The starting design is a 79-residue minibinder, two helices joined by a loop, lying along the helices of an Ead/Ea22-like family protein from Cronobacter.

Target sequence: MNTAKLKVTAGCRDLLGVQKHANQHRLSRLVMEVHNDELRIIAAAVESYTDELIAALEAKDAQIAELLEKQRLIDICQGQGLEHRIAAERRAEAAEKRVAELERQAIQPLPIGELINRLEEQTGEPWGEVYLAGINLRRGESDHG

Starting binder sequence: GDLERIERALERAEREFERFRRFAERLFDRVARHDNDRRAQHVIQELRQIIEEDENLFKHAIRLLRKELRRDRRRRRHG

The predicted pose of the binder on its target:
Amino acid sequence: MNTAKLKVTAGCRDLLGVQKHANQHRLSRLVMEVHNDELRIIAAAVESYTDELIAALEAKDAQIAELLEKQRLIDICQGQGLEHRIAAERRAEAAEKRVAELERQAIQPLPIGELINRLEEQTGEPWGEVYLAGINLRRGESDHG
Amino acid sequence: GDLERIERALERAEREFERFRRFAERLFDRVARHDNDRRAQHVIQELRQIIEEDENLFKHAIRLLRKELRRDRRRRRHG
Repeated sequence: MNTAKLKVTAGCRDLLGVQKHANQHRLSRLVMEVHNDELRIIAAAVESYTDELIAALEAKDAQIAELLEKQRLIDICQGQGLEHRIAAERRAEAAEKRVAELERQAIQPLPIGELINRLEEQTGEPWGEVYLAGINLRRGESDHG
Repeated sequence: GDLERIERALERAEREFERFRRFAERLFDRVARHDNDRRAQHVIQELRQIIEEDENLFKHAIRLLRKELRRDRRRRRHG
């Protein structure tokens, strides 16, 4: 059975059918009753042209209903595809943020003071002084010592 | 696309009906000048009424179809 959109177009067809049938009977009587050749030709032309016009309108009404149904299905498919792409983009964006957060955590080293203390405890060497001297030595290397 | 092509075809059909109506009016005028019979005048009046009623019905049907097409376009732009 027909959708709500088809019922709207079917209402148009019902209106055309009822009025055309009434006028068709009037035209048929006129064509048969008129003795004037020019008026008979006009009446027959009106009957023929209005029949062709109504048939064309009915054909276009059916084409419109079919095209609207096809467009509805296309819109549903595109909407579902768009929703999938948006959701995938949001999941990818969230995953990228998680990776960036993990990379920041992995890039940040252990506190240097704890490492230096551990090395000094294990070796007995003043690694803190060596570390600080290495930083300053690079800047002051031009001295000839 | 196809819906706009259909709408243009309906507009052309409307213009063709108007041309037919004007042609019929010229023929009515010619017959009325040469035939003052009351029966002929009555037939001309009935034909004019039928043409007018069919034209109004056709224009009304086209307005309904255009209204539905515009509603569908508006929904897609906002949906």

The binder's first helix lays I6, L10, F17, F20 and L27 along the target from I64 to I42. Its second helix sets V43, L47, I50 and L57 against the target stretch from L39 back to L15, while binder Q49, E53 and D54 make polar contacts around target Q19, N23 and R26. All structures and outcomes here come from a prediction model, so real binding may differ.

## Variant 1: I50A+R76L

Binder I50 rests against target N23, R26 and L27, while binder R76 touches target Q71 and forms a salt bridge with target D75. The variant ranks worse than the start and is dropped. The model cannot place it reliably, and this result alone does not separate the changes.

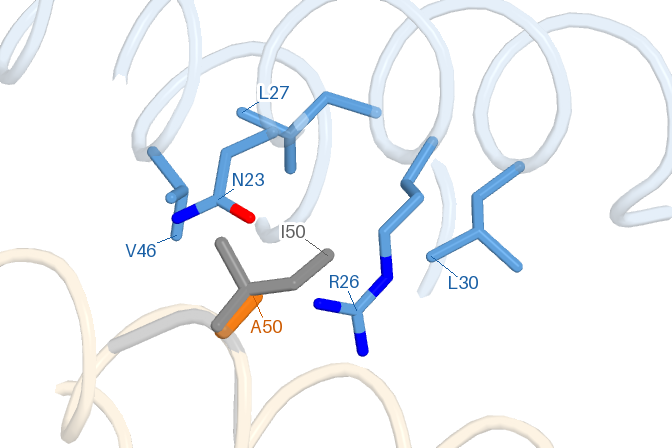
I50A laid onto the earlier pose near target N23, R26 and L27, with the old side chain gray, the new one orange and target residues blue. Dashes in these pictures mark polar contacts in a single prediction; the description keeps to bonds found in a majority of the models.

## Variant 2: R76L

Alone, R76L gives up the salt bridge to target D75. The result is a better predicted binder, and the change is kept. Leucine lies against target L68 and Q71, so nonpolar packing seems to suit this spot. It also points to I50A as the harmful change in variant 1.

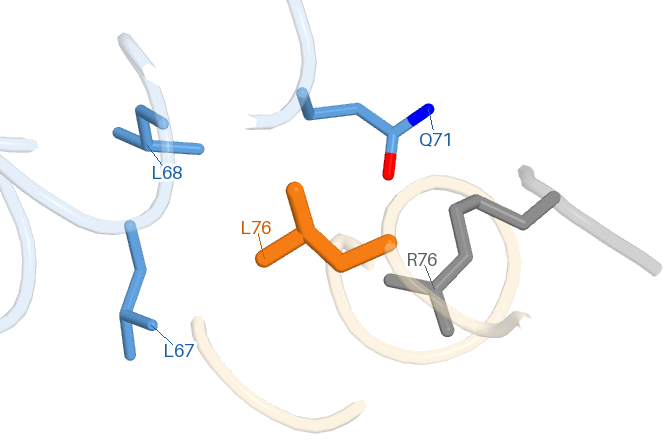
R76L beside target L67, L68 and Q71, with the old binder laid onto the new pose.

## Variant 3: R22Q+I50A

Binder R22 sits near the like charge of target R138, and binder I50 covers target N23, R26 and L27. Replacing both ranks far worse than the best design so far. Again no dependable pose emerges. Alanine probably leaves a gap at position 50, while the effect of R22Q remains unknown.

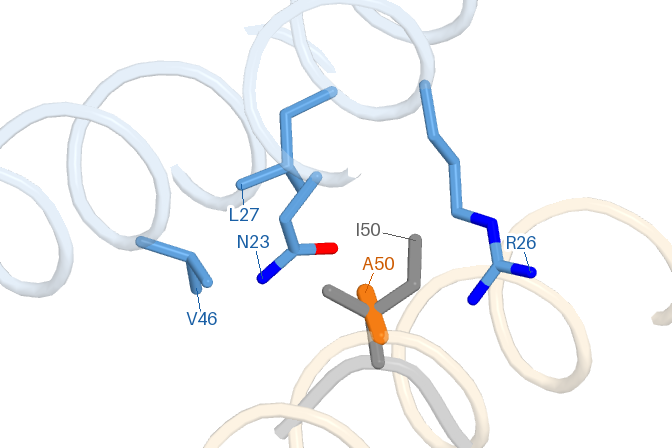
I50A among target N23, R26, L27 and V46.

## Variant 4: I50D

An acid replaces the isoleucine that meets target N23, R26 and L27. This gives a poorer predicted binder. Aspartate forms a salt bridge with target R26, but loses target L27 and sits near the negative target E47. The new pairing apparently cannot offset the repulsion and lost packing.

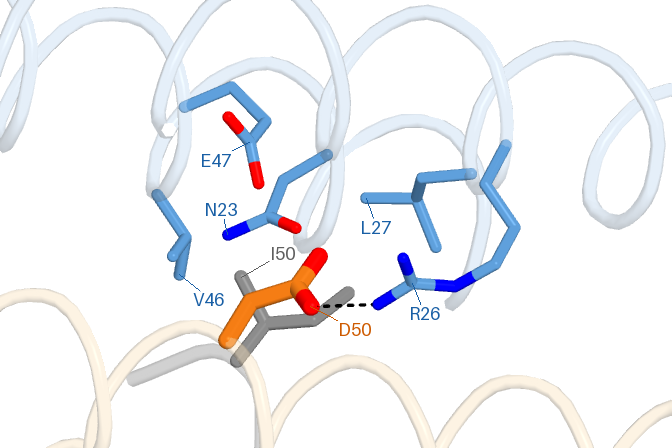
I50D with target N23, R26, L27 and E47.

## Variant 5: A9K

Binder A9, in the first helix, only grazes target K60. With lysine there, the design ranks far worse and has no trustworthy placement. A long, positive side chain may crowd the interface or repel the target lysine.

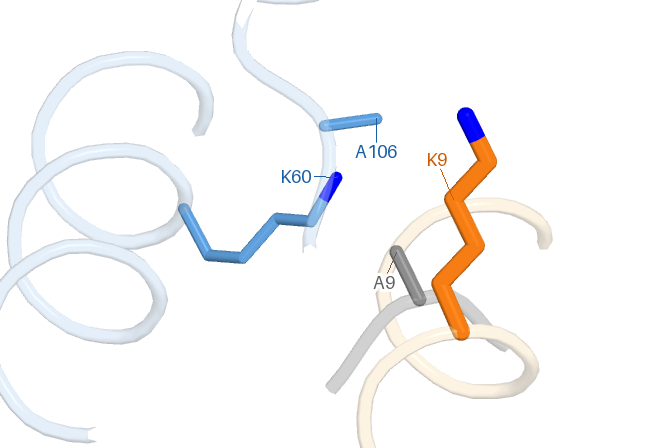
A9K near target K60 and A106.

## Variant 6: R26Y+D54V

Binder R26 touches target G134, and binder D54 hydrogen-bonds to target Q19 and T50. Together the changes make a far poorer predicted binder. Tyrosine adds contact with target V130, while valine still touches target T50 but cannot keep the hydrogen bonds. Their loss is a plausible cause, though neither change is tested alone.

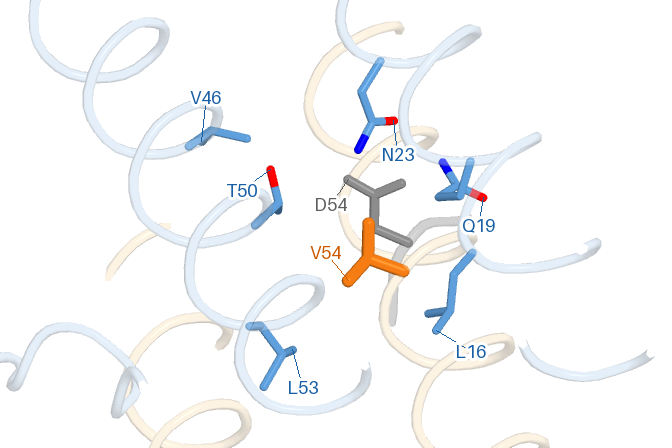
D54V among target Q19, N23 and T50.

## Variant 7: R77Q

Near the binder's C terminus, R77 brushes target Q71. Glutamine leaves the ranking about the same and is not adopted. It makes no lasting target contact, suggesting that this position contributes little.

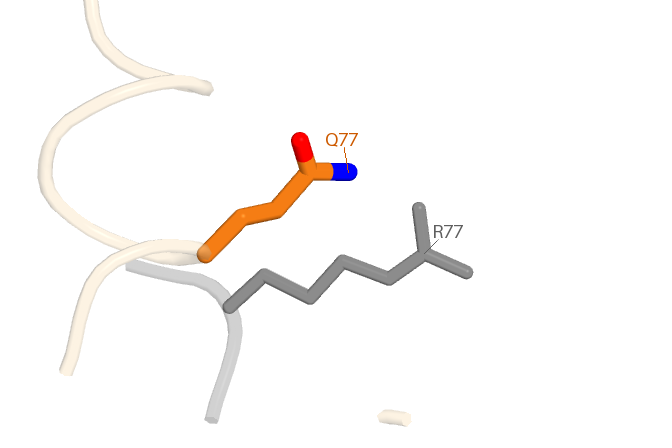
R77Q, with no target residue close enough to draw.

## Variant 8: R26M+I50K

These changes replace the arginine beside target G134 and the isoleucine against target N23, R26 and L27. The variant ranks far worse, and its pose is uncertain. Lysine next to the positive target R26 would be a poor substitute for a nonpolar side chain, but R26M may share the blame.

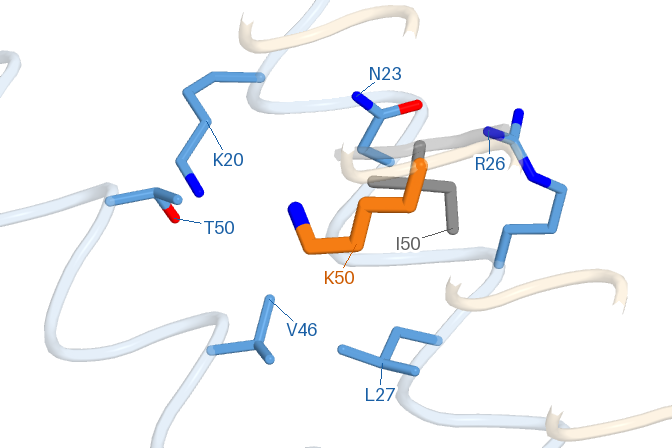
I50K near target K20, N23, R26 and L27.

## Variant 9: R39E

Early in the second helix, binder R39 has only glancing contact with target E33. Reversing its charge ranks better, so R39E joins R76L. The glutamate merely skims target V34 and H35, while elsewhere binder E46 gains a salt bridge to target R29. The benefit may be indirect, as the local contacts do not explain it.

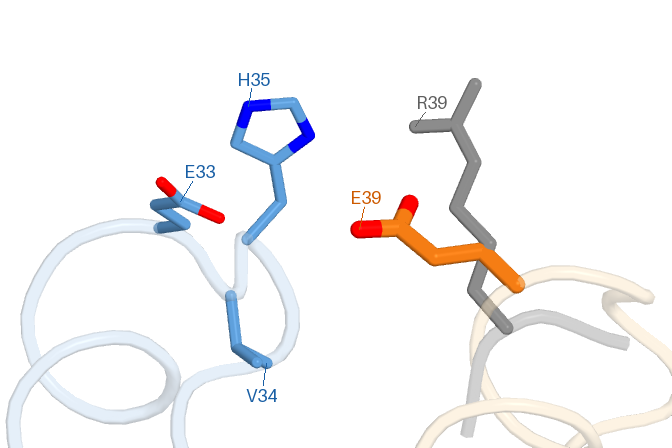
R39E beside target E33, V34 and H35.

## Variant 10: E39K+L64Y

Binder E39 lies at the edge of target V34 and H35, and binder L64 rests on target G11. This pair yields a poorer predicted binder. Tyrosine meets target V8 and C12 and hydrogen-bonds to the former's backbone, but lysine finds no steady partner. Restoring a positive charge at 39 may undo the previous gain, although the changes are not separated.

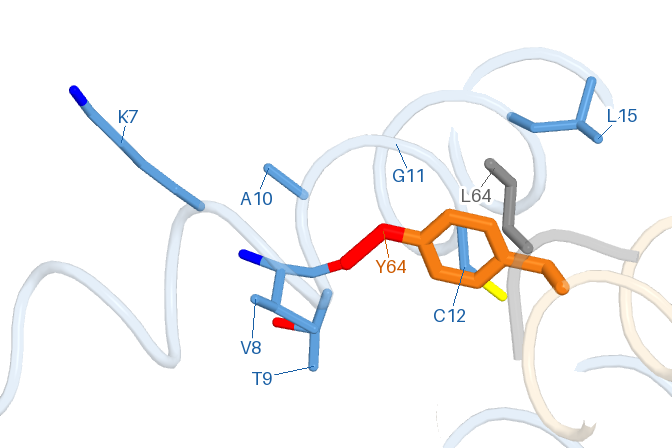
L64Y near target V8, G11 and C12.

## Variant 11: E46W

Binder E46 forms salt bridges with target R26 and R29 and leans on target L30. Tryptophan here ranks worse. It keeps the leucine contact but cannot pair with the arginines, which likely accounts for the decline.

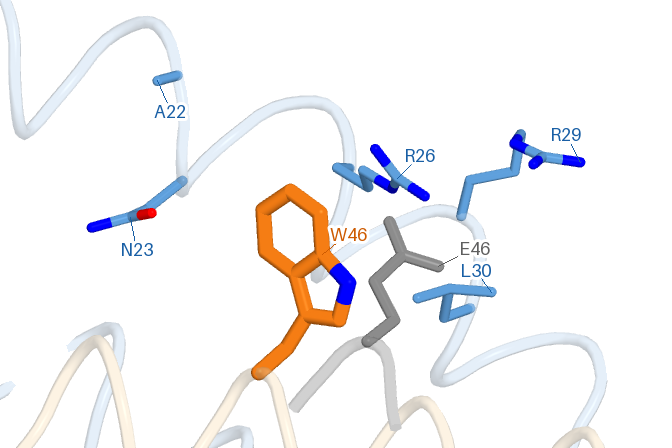
E46W facing target R26, R29 and L30.

## Variant 12: I6T

Binder I6 nestles against target K60, Q63 and I64. The ranking hardly moves with threonine, and isoleucine stays. The smaller side chain retains only target I64, so the other contacts appear dispensable.

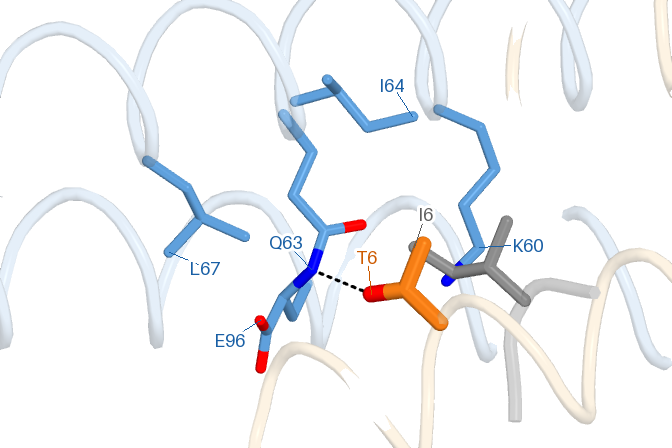
I6T beside target K60, Q63 and I64.

## Variant 13: A13L+A61Y

Both alanines scarcely reach the target: binder A13 is near target L53, and binder A61 near target C12, L15 and L16. Enlarging them produces a better predicted binder, and both changes carry forward.

Leucine now meets target A56 and L57. Tyrosine fits among target C12, R13, L16, L57 and D61, hydrogen-bonding to that arginine and aspartate. Both probably fill space the alanines left empty, with tyrosine offering a ring to the leucines and a hydroxyl to polar neighbours. Their separate contributions are unknown.

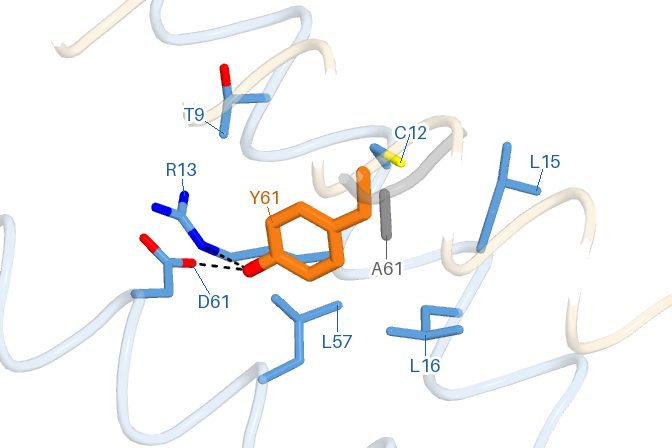
A61Y among target C12, R13, L16, L57 and D61.

## Variant 14: L3F

Binder L3 touches target L67. Phenylalanine ranks level with the best design so far and is not kept. The ring also reaches target L68, but extra packing at this tip seems to add little.

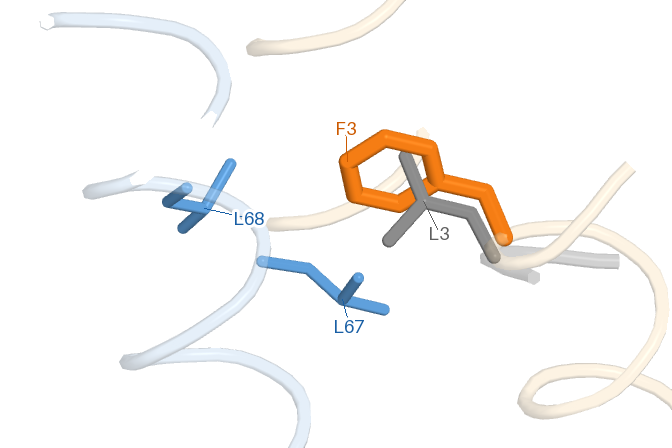
L3F next to target L67 and L68.

## Variant 15: R71N

Binder R71 lies against target N2 and the like-charged target K5. With asparagine the predicted binding is much the same, so arginine remains. The shorter side chain has no stable target contact, and lost packing may cancel any relief from repulsion.

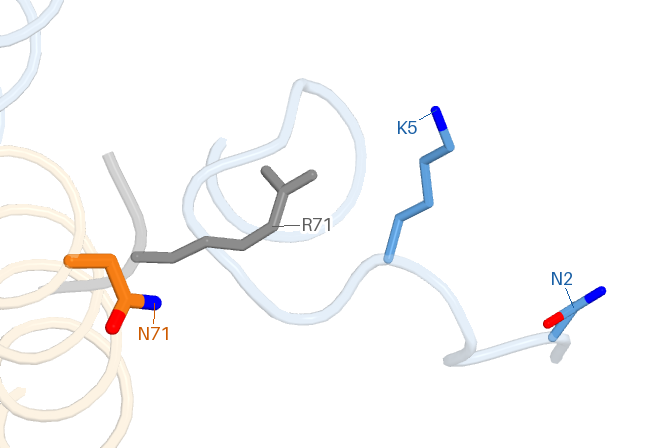
R71N near target N2 and K5.

## Variant 16: D2M

At the binder's N terminus, D2 contacts target L67. Methionine ranks neither clearly better nor worse and is left out. It extends to target V99, another added contact at this end with no apparent benefit.

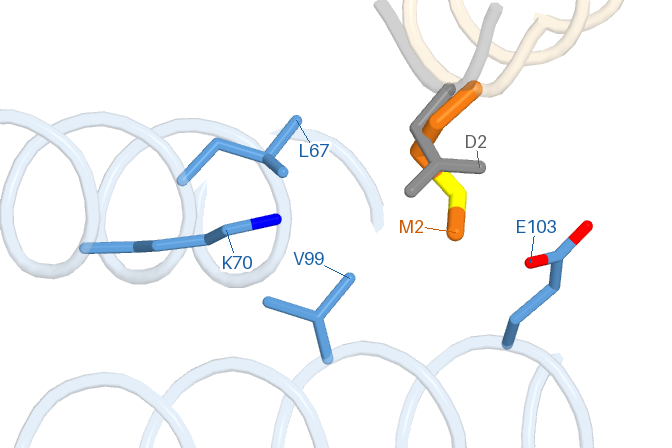
D2M with target L67, K70, V99 and E103.

## Variant 17: D35E

In the binder's loop, D35 hydrogen-bonds to target N36. Lengthening it leaves the ranking essentially unchanged, and aspartate is retained. Glutamate makes the same bond, so the loop seems to accommodate either acid.

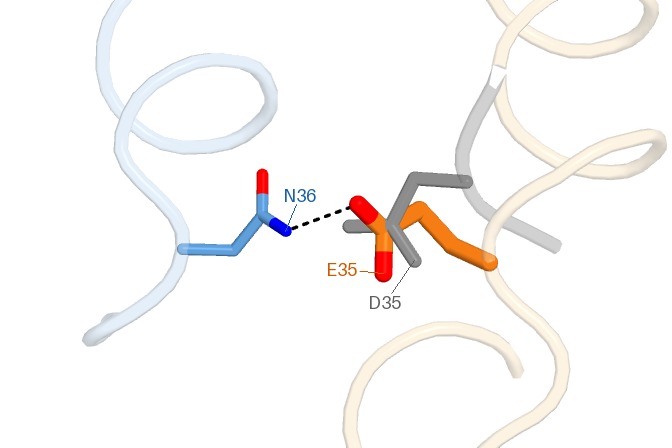
D35E beside target N36.

## Variant 18: L10I+E16Q

Binder L10 sits against target K60, and binder E16 hydrogen-bonds to target Y49. The variant is a comparable predicted binder, and neither change is taken up. Isoleucine keeps its contact, while glutamine loses the bond and only brushes target Y49, L53, P109 and L110. That bond may be of minor importance.

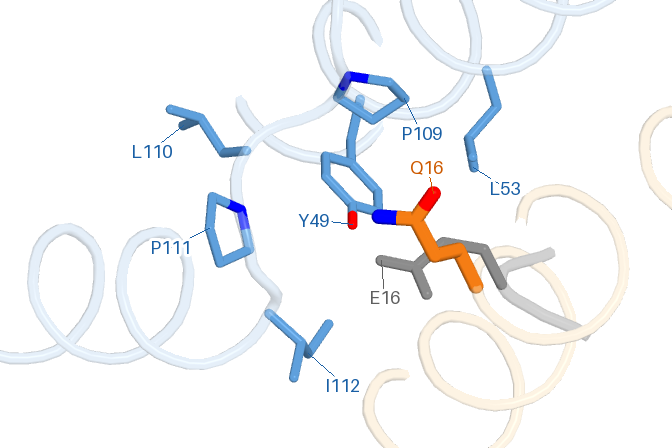
E16Q near target Y49, L53, P109 and L110.

## The final design

The overall best is variant 13, which carries A13L+R39E+A61Y+R76L. It ranks far better than the start, and its interface is predicted with confidence.

Final binder sequence: GDLERIERALERLEREFERFRRFAERLFDRVARHDNDREAQHVIQELRQIIEEDENLFKHYIRLLRKELRRDRRRLRHG

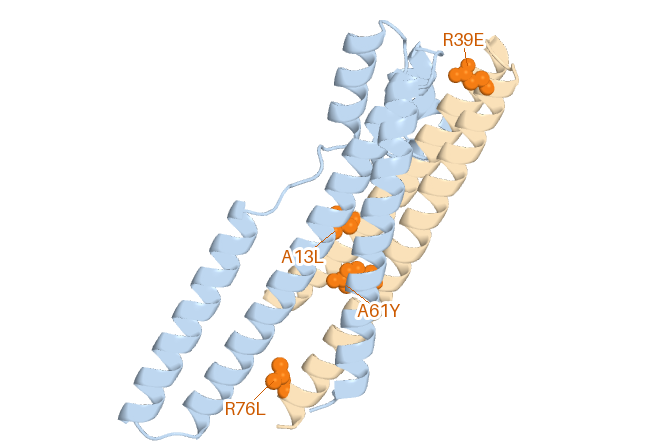
The whole final complex, with the target pale blue, the binder pale orange and side chains that differ from the start as orange spheres.

## What this target wants

The predictions favor a long nonpolar face with polar partners along its edge. Binder F17, F20, L27, V43, L47, L57 and F58 form much of that face, though none was varied. At binder position 50, against target L27, isoleucine is preferred: every variant with alanine, aspartate or lysine there ranks worse. Leucine at 13 together with tyrosine at 61 extends the packing around target L57, and leucine outranks arginine at 76.

Among the binder's polar positions, the predictions favor glutamate at 46, facing target R26 and R29, glutamate at 39, and probably aspartate at 54 for its hydrogen bonds. They argue against lysine at 9, a positive charge at 39, and trading the salt bridges at 46 for bulk. The changes tried at binder positions 2, 3, 6, 10, 16, 35, 71 and 77 make little predicted difference.